Researcher: This site on an HPt domain-containing protein from Spirosoma mixes oily helix surfaces with acidic and basic side chains. How does a minibinder cover the oily parts while accommodating the charges?

Target: MTNVARELRVTGAGGGDPTERYQLLDIQFLTELYGDDKEYAACMLETFVDSVLPEFAVIHEQIQAQRWADVHPAIHKLRPTVLMVGLTHLEASLILLESLLFKQDQADRINAIWQDFYTTLQSQHPLLEAEWQRYLTTPNL

Starting binder: ESRKERRERIMERFTERNPKHMYEEFKRRVRDNDDDDDDDDAQSAFISVLMFFYPNSSVAEKIIAILA

Structure prediction before any mutation:
Amino acid sequence: MTNVARELRVTGAGGGDPTERYQLLDIQFLTELYGDDKEYAACMLETFVDSVLPEFAVIHEQIQAQRWADVHPAIHKLRPTVLMVGLTHLEASLILLESLLFKQDQADRINAIWQDFYTTLQSQHPLLEAEWQRYLTTPNL
Amino acid sequence: ESRKERRERIMERFTERNPKHMYEEFKRRVRDNDDDDDDDDAQSAFISVLMFFYPNSSVAEKIIAILA
């Protein structure tokens, strides 16, 4: 017995409306924000990829350099942007990081939380793109 | 039309729709999920969103004026 059947079940329901919930995207919130205007939602997602994701790479460099005075305002400004593309689960990690940046002697915790967050975000990029494509081509109820 | 030009045209359409609705849904999410923030932070957070998502600052300024 292999896991092939389980893996297929995870990766794909048939039909035009997949039976699995989204793993990354908060499609309920995206629908609250954008309604049925999928063209506008697509523009927001494209802009996030083009203008916001590179800022996470900048933060990564600043954390490695321990430039905490630069890191704090950058995280503060980027924190709400993930909501606009349905990555609402990422906000909690950014809120936690921001709270640690107010405290002293938190570099080890900041590094650990950021490393996990950033590595996970990078590894999930293909799934994120697939979920956005699915959302943009699937009518709302 | 290039992808960039199409995106700019569609994003400009946002000022013609009701950006206040999108802000109110955004604000509701921020308040409901964060016990530590005060209410004034929601507007500041949304302004940060506008600055990243609307590279043409005149469009962002129009949206901010509508929300004021």
């Amino acid at each position: 017995m292999t896991n092939v059947a389980r893996e297929l079940r995870v990766t794909g329901a048939g039909g035009g409306d997949p039976t699995e919930r989204y793993q990354l995207l908060d499609i309920q919130f995206l629908t609250e924000l954008y309604g049925d205007d999928k063209e506008y939602a697509a523009c927001m997602l494209e802009t996030f990829v083009d203008s916001v994701l590179p800022e996470f790479a900048v933060i990564h460099e600043q954390i490695q350099a321990q430039r905490w005075a630069d890191v704090h305002p950058a995280i503060h400004k980027l924190r709400p942007t993930v909501l606009m593309v349905g990555l609402t689960h990422l906000e909690a990690s950014l809120i936690l990081l921001e709270s640690l940046l107010f405290k002293q002697d938190q570099a080890d915790r900041i590094n650990a939380i950021w490393q996990d967050f950033y590595t996970t975000l990078q590894s999930q990029h293909p799934l994120l793109e697939a979920e956005w494509q699915r959302y943009l081509t699937t009518p709302n109820l | 039309e290039s992808r960039k030009e199409r995106r700019e045209r569609i994003m400009e359409r946002f000022t013609e729709r009701n950006p206040k609705h999108m802000y109110e849904e955004f604000k509701r999410r921020v308040r409901d999920n964060d016990d530590d923030d005060d209410d004034d932070d929601a507007q500041s957070a949304f302004i940060s969103v506008l600055m990243f998502f609307y590279p043409n600052s005149s469009v962002a300024e129009k949206i901010i004026a509508i929300l004021a």

Modeller: Each trial tests swaps in the template, the best design so far. Every structure, gain, loss and tie here is estimated by computation, not measured.

Researcher: What do E8A, E25V, A45H and S48D do together?

Modeller: That design ranks higher and becomes the template. In binder helix 2, E25 sits against target E32, like charge beside like; valine removes that charge and nestles against target F29, E32 and L33. In helix 3, H45 keeps alanine's contact with target P80 and adds a hydrogen bond to R79. D48, like serine, lies against target K77, while position 8 has no lasting contact either way. Less repulsion and a new hydrogen bond plausibly help, but no single swap can take the credit.

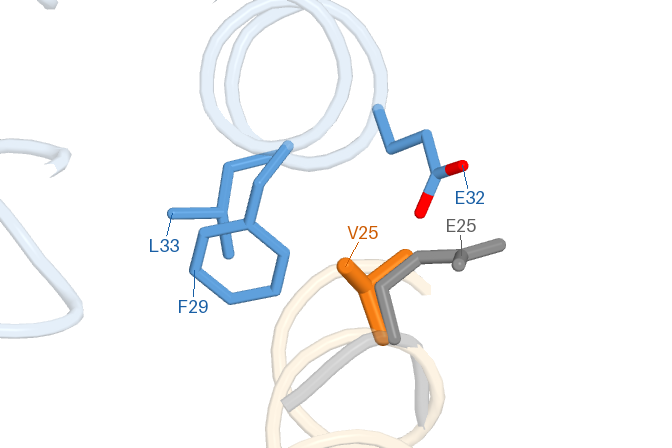
E25V beside target F29, E32 and L33, with the old side chain gray, the new one orange and target residues blue. Only one of the repeated predictions is pictured each time, with dashes for its possible hydrogen bonds; some don't hold up in repeat predictions, and the text doesn't count them.

Researcher: And R7K, F14I, V49R and F53I?

Modeller: They rank far lower, with no reliable placement on the target. In the template, helix 1 uses R7 to pair with target E46 and D50, and F14 to touch Y40. In helix 3, V49 covers target P80, T81 and M84, and F53 fills a patch formed by M44, T47, F48, V52, T81 and M84. Putting a charge and a smaller side chain into that largely nonpolar area may be the trouble.

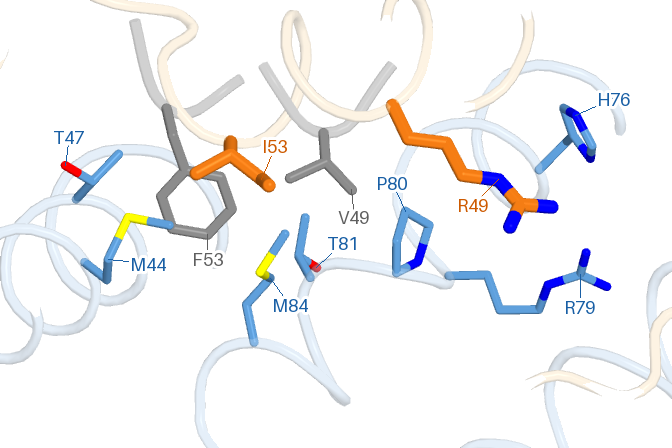
F53I and V49R with target M44, T47, P80, T81 and M84.

Researcher: What about M22K, R29K, R31D and F53D?

Modeller: This variant also ranks far lower, and its position is uncertain. Binder M22 and F53 both touch target M84, so these swaps would bring charges onto an oily surface, probably at a cost in shed water. Binder R29 also has a salt bridge to target E91 and a hydrogen bond to the T88 backbone, which lysine might not reproduce.

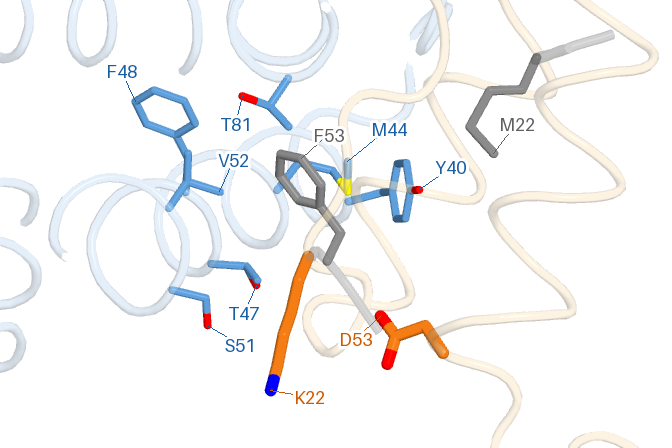
F53D and M22K, laid onto the earlier design's pose, with target Y40, M44, F48 and V52.

Researcher: How does M22V fare alone?

Modeller: It ranks about the same, so the template stays. Methionine in helix 2 rests against target M84, whereas valine only grazes L33 and M84. Close contact here appears dispensable.

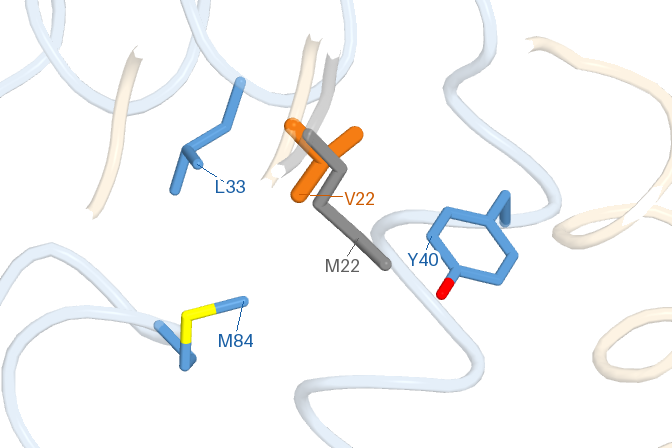
M22V near target L33, Y40 and M84.

Researcher: And F14M?

Modeller: It is predicted to bind more tightly, and M14 joins the template. Both side chains lean on target Y40 from helix 1. Flexible methionine may settle against that ring more comfortably, though the unchanged partner leaves the gain unexplained.

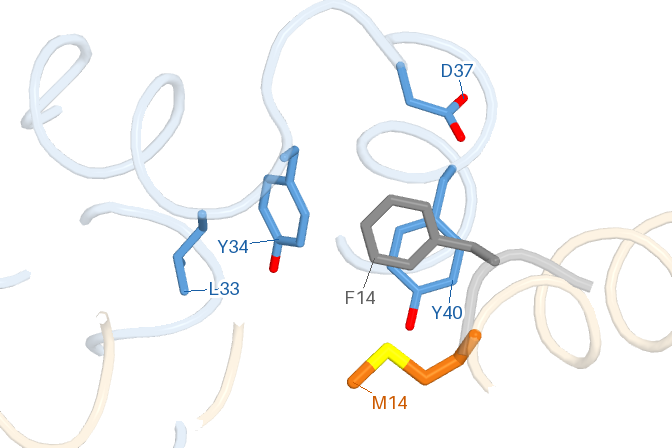
F14M with target L33, Y34, D37 and Y40.

Researcher: What comes of I10V, F26H, V49A and F52L?

Modeller: Predicted binding is far weaker. V10 keeps isoleucine's partners, target E39, Y40 and C43, but the other positions give up ground. H26 loses target L83 and M84, and A49 loses T81 and M84. Binder F52 spans target V52, E55, K77, L78 and T81, while leucine reaches only K77. Some contacts appear elsewhere, but thinner nonpolar coverage probably outweighs them.

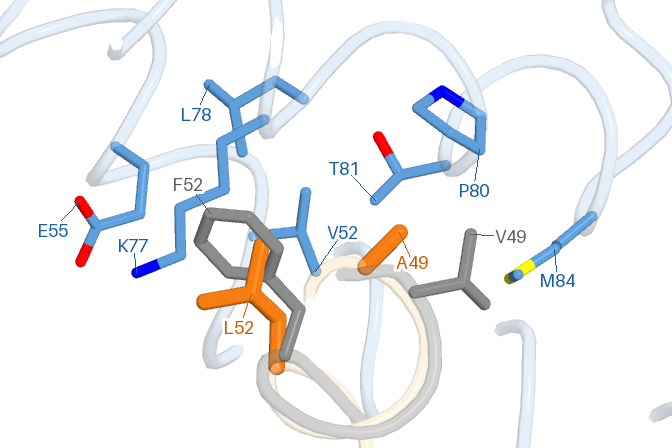
F52L and V49A with target V52, K77, L78, P80, T81 and M84.

Researcher: What does R9V do?

Modeller: It ranks lower. Neither residue at this helix 1 position holds a contact with the target, so the interface offers no direct explanation. Valine is a poorer helix former, and the swap removes positive charge from a helix facing acidic residues; either could matter.

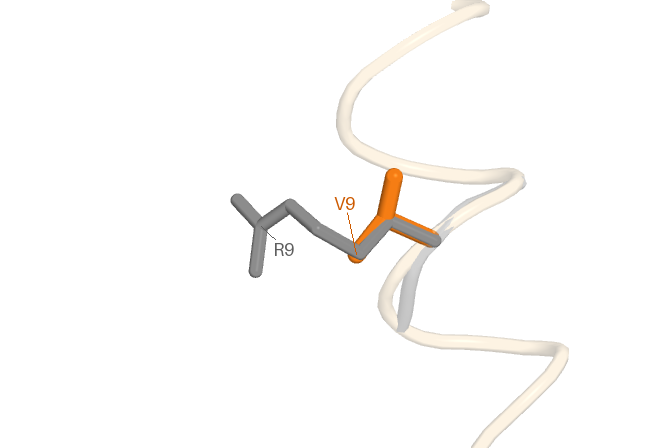
R9V, with no target residue close enough to draw.

Researcher: Now I10L?

Modeller: The model predicts weaker binding. Leucine keeps target Y40 and C43 but trades E39 for M44. Nearby, binder R7 loses its contact with target C43 and its salt bridge to E46, although binder R6 and R9 gain salt bridges. Moving the side chain's branch point may shift how helix 1 sits.

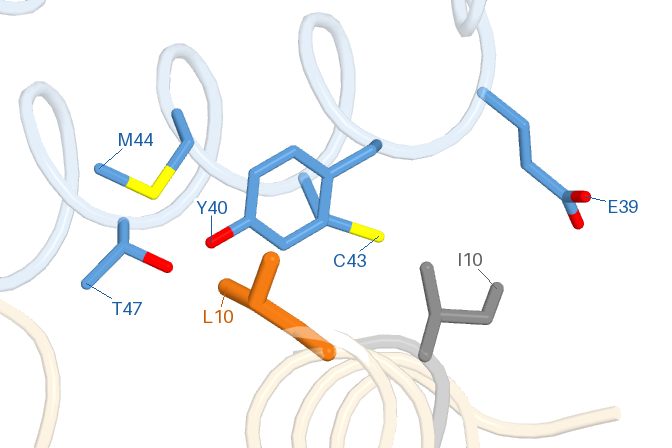
I10L among target E39, Y40, C43 and M44.

Researcher: How about R7E, I10H, R17W and F46Y?

Modeller: The design ranks far lower, and no trustworthy complex emerges. R7E would put an acid where arginine pairs with target E46 and D50. R17W removes the loop charge that pairs with target D37, and I10H makes a nonpolar contact more polar. Binder F46 has no regular partner in the template. Lost charge complementarity is a likely contributor.

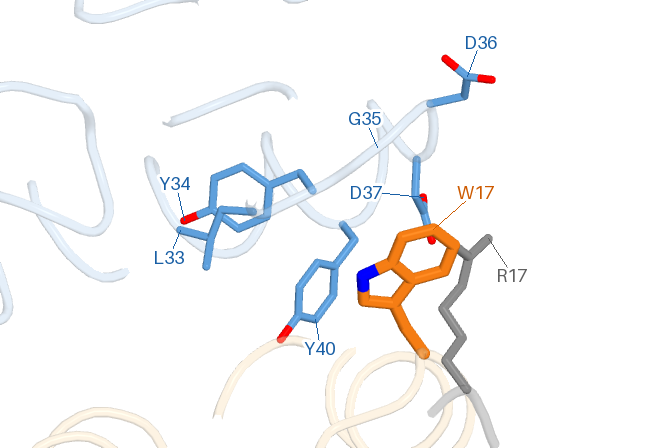
R17W near target Y34, D36, D37 and Y40.

Researcher: And R7Q, M14L, N33S and F52A?

Modeller: Together they are expected to bind more weakly. Q7 still hydrogen-bonds to target E46 and D50, but cannot form salt bridges. L14 stays against target Y40, and S33 drops a faint loop contact with I95. A52 merely brushes the surface that the ring covered, and binder Y54 loses its hydrogen bond to target Y40. The missing charge and ring are both plausible causes.

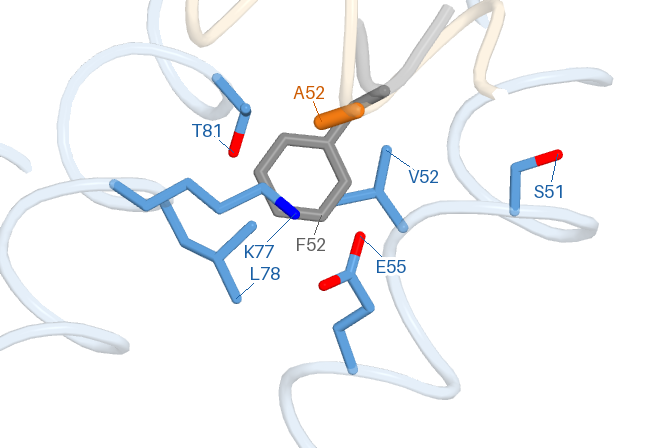
F52A with target S51, V52, E55, K77, L78 and T81.

Researcher: What happens with N56P?

Modeller: It ranks lower. This loop position after helix 3 has no persistent target contact before or after, and the salt bridge to target E46 passes from binder R3 to R6. That does little to explain the loss; proline may constrain the loop unfavorably.

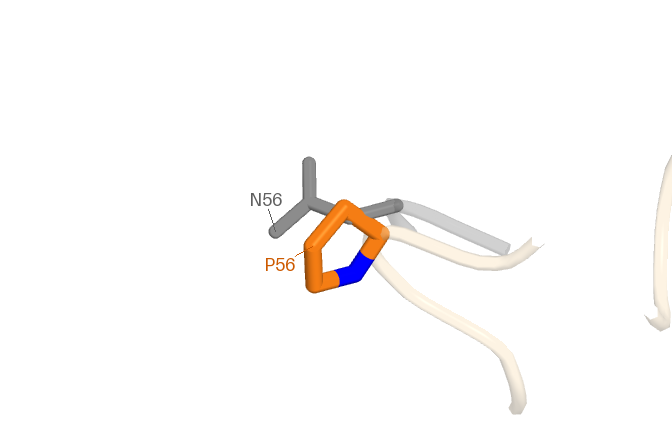
N56P, with no target residue near enough to show.

Researcher: What about R6E, R17K, F46Y and F53M?

Modeller: That combination is predicted to bind far more weakly. Binder position 6, previously without a steady partner, now puts an acid near target E39. K17 fails to keep the salt bridge to target D37, and Y46 stays unengaged. M53 retains target M44, F48, T81 and M84 but misses T47 and V52. Poorer charge matching and a less filled patch may both contribute.

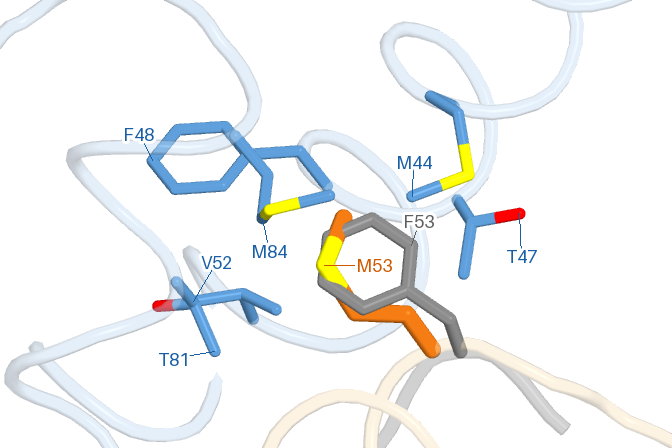
F53M with target M44, T47, F48, V52, T81 and M84.

Researcher: How does M22V do now that the template has M14?

Modeller: Its rank is again essentially unchanged, and methionine stays. Here M22 reaches target L33, Y34, Y40 and M84, while valine just skims L33 and M84. Evidently, having more contacts need not mean a higher rank.

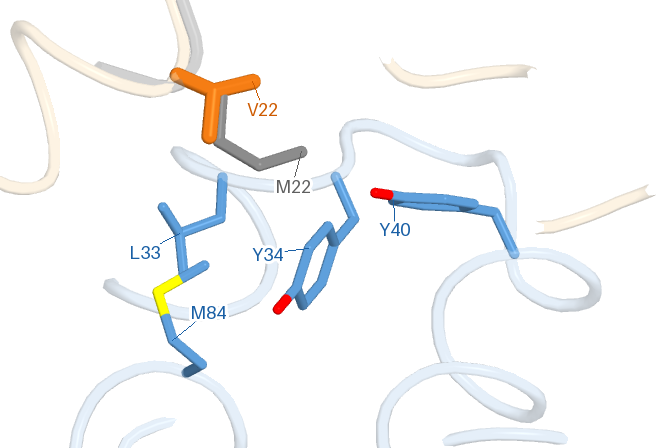
M22V with target L33, Y34, Y40 and M84.

Researcher: And M14L, F26L, D48N and F52L?

Modeller: They rank far lower. L14 and N48 keep their respective partners, target Y40 and K77, although asparagine gives up the charge that complements the lysine. L26 loses target P80 and scarcely meets L83 and M84. L52 holds only target K77 and L78. Leucine seems unable to cover what either ring does, though the swaps are not separated here.

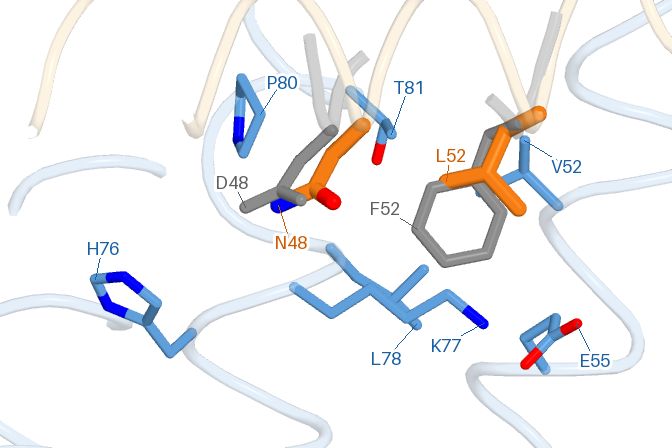
F52L and D48N with target V52, E55, K77, L78 and T81.

Researcher: What follows from R6G, N33Q, D48I and F53D?

Modeller: The ranking falls far below the template's, with no dependable binding arrangement. D53 would put a charge in the nonpolar patch around target M44 and F48, and I48 removes the acid beside target K77. Glycine could also loosen helix 1, while binder N33 has little contact to lose.

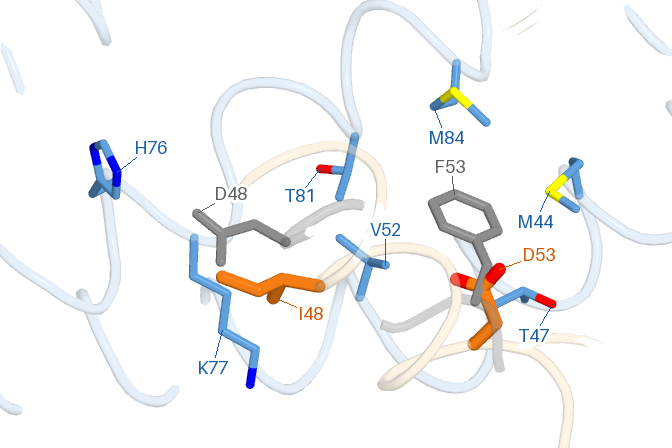
F53D and D48I with target M44, T47, V52, K77, T81 and M84.

Researcher: What does F26L do by itself?

Modeller: It is predicted to bind far more weakly. The phenylalanine in helix 2 covers target P80, L83 and M84; leucine keeps only M84. Neighbors slip too: binder M22 loses target Y34, R29 its hydrogen bond to the target T88 backbone, and V30 its contact with target L83. This single swap suggests that the broad ring seats that whole stretch of the binder.

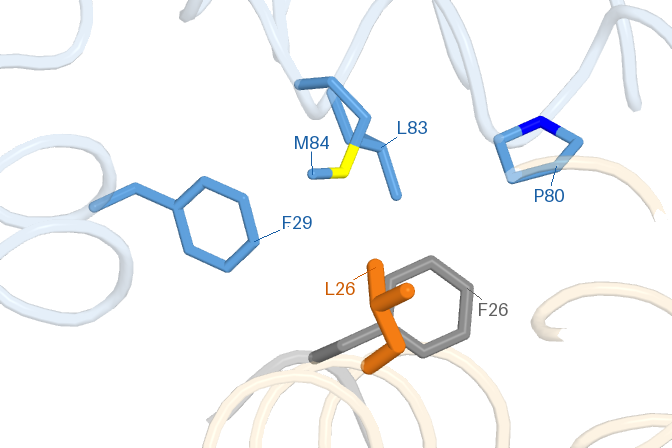
F26L with target F29, P80, L83 and M84.

Researcher: And V25I?

Modeller: It ranks level with the template, so valine stays. Isoleucine meets the same target residues, F29, E32 and L33, and its extra carbon brings no evident benefit.

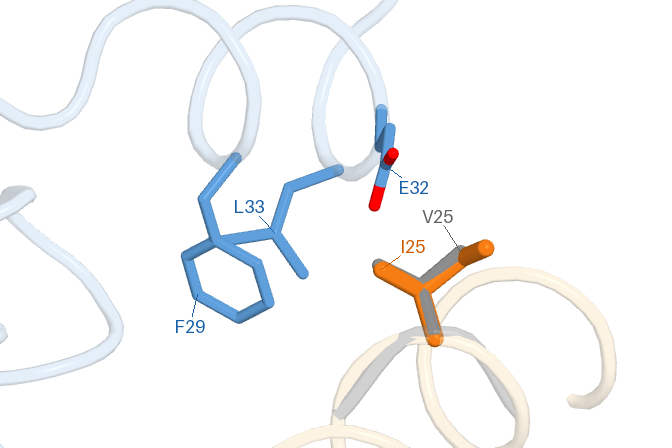
V25I beside target F29, E32 and L33.

Researcher: Which design comes out best overall?

Modeller: The one carrying E8A, F14M, E25V, A45H and S48D. It ranks far higher than the start, and its interface is predicted with confidence.

Final binder: ESRKERRARIMERMTERNPKHMYEVFKRRVRDNDDDDDDDDAQSHFIDVLMFFYPNSSVAEKIIAILA

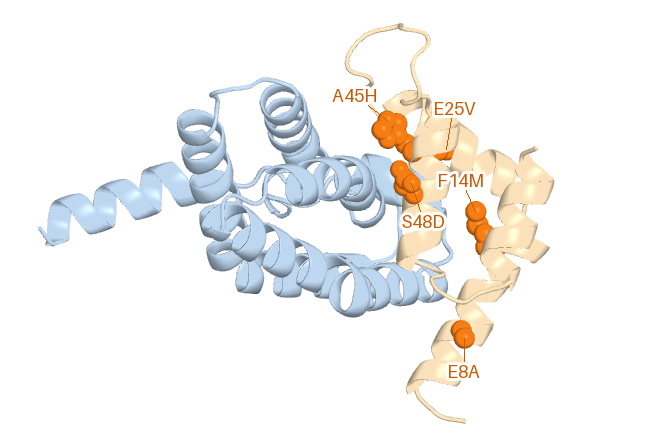
The final complex, with the target pale blue, the binder pale orange and side chains that differ from the start as orange spheres.

Researcher: So what does this target want from a binder?

Modeller: The predictions favor broad nonpolar coverage bordered by matched charges. Binder F26, over target P80, L83 and M84, has the clearest support. F52 and F53, with V49 nearby, cover the adjoining surface; every design that replaces one ranks lower, though always with other swaps present.

Near target Y40, the predictions prefer isoleucine to leucine at binder position 10, and methionine to phenylalanine at 14. Position 22 accepts methionine or valine, and 25 valine or isoleucine. Around the edge, they favor designs with binder R7, R13 and R17 facing target E46, D50, E39 and D37, binder R29 and R31 by target E91, and binder H45 and D48 by target R79 and K77, although none is tested alone.

They argue against shrinking the three central rings, placing charges in the oily patch and setting acids beside the target's acids. Even positions away from the interface need care, since valine at binder position 9 and proline at 56 each weaken predicted binding.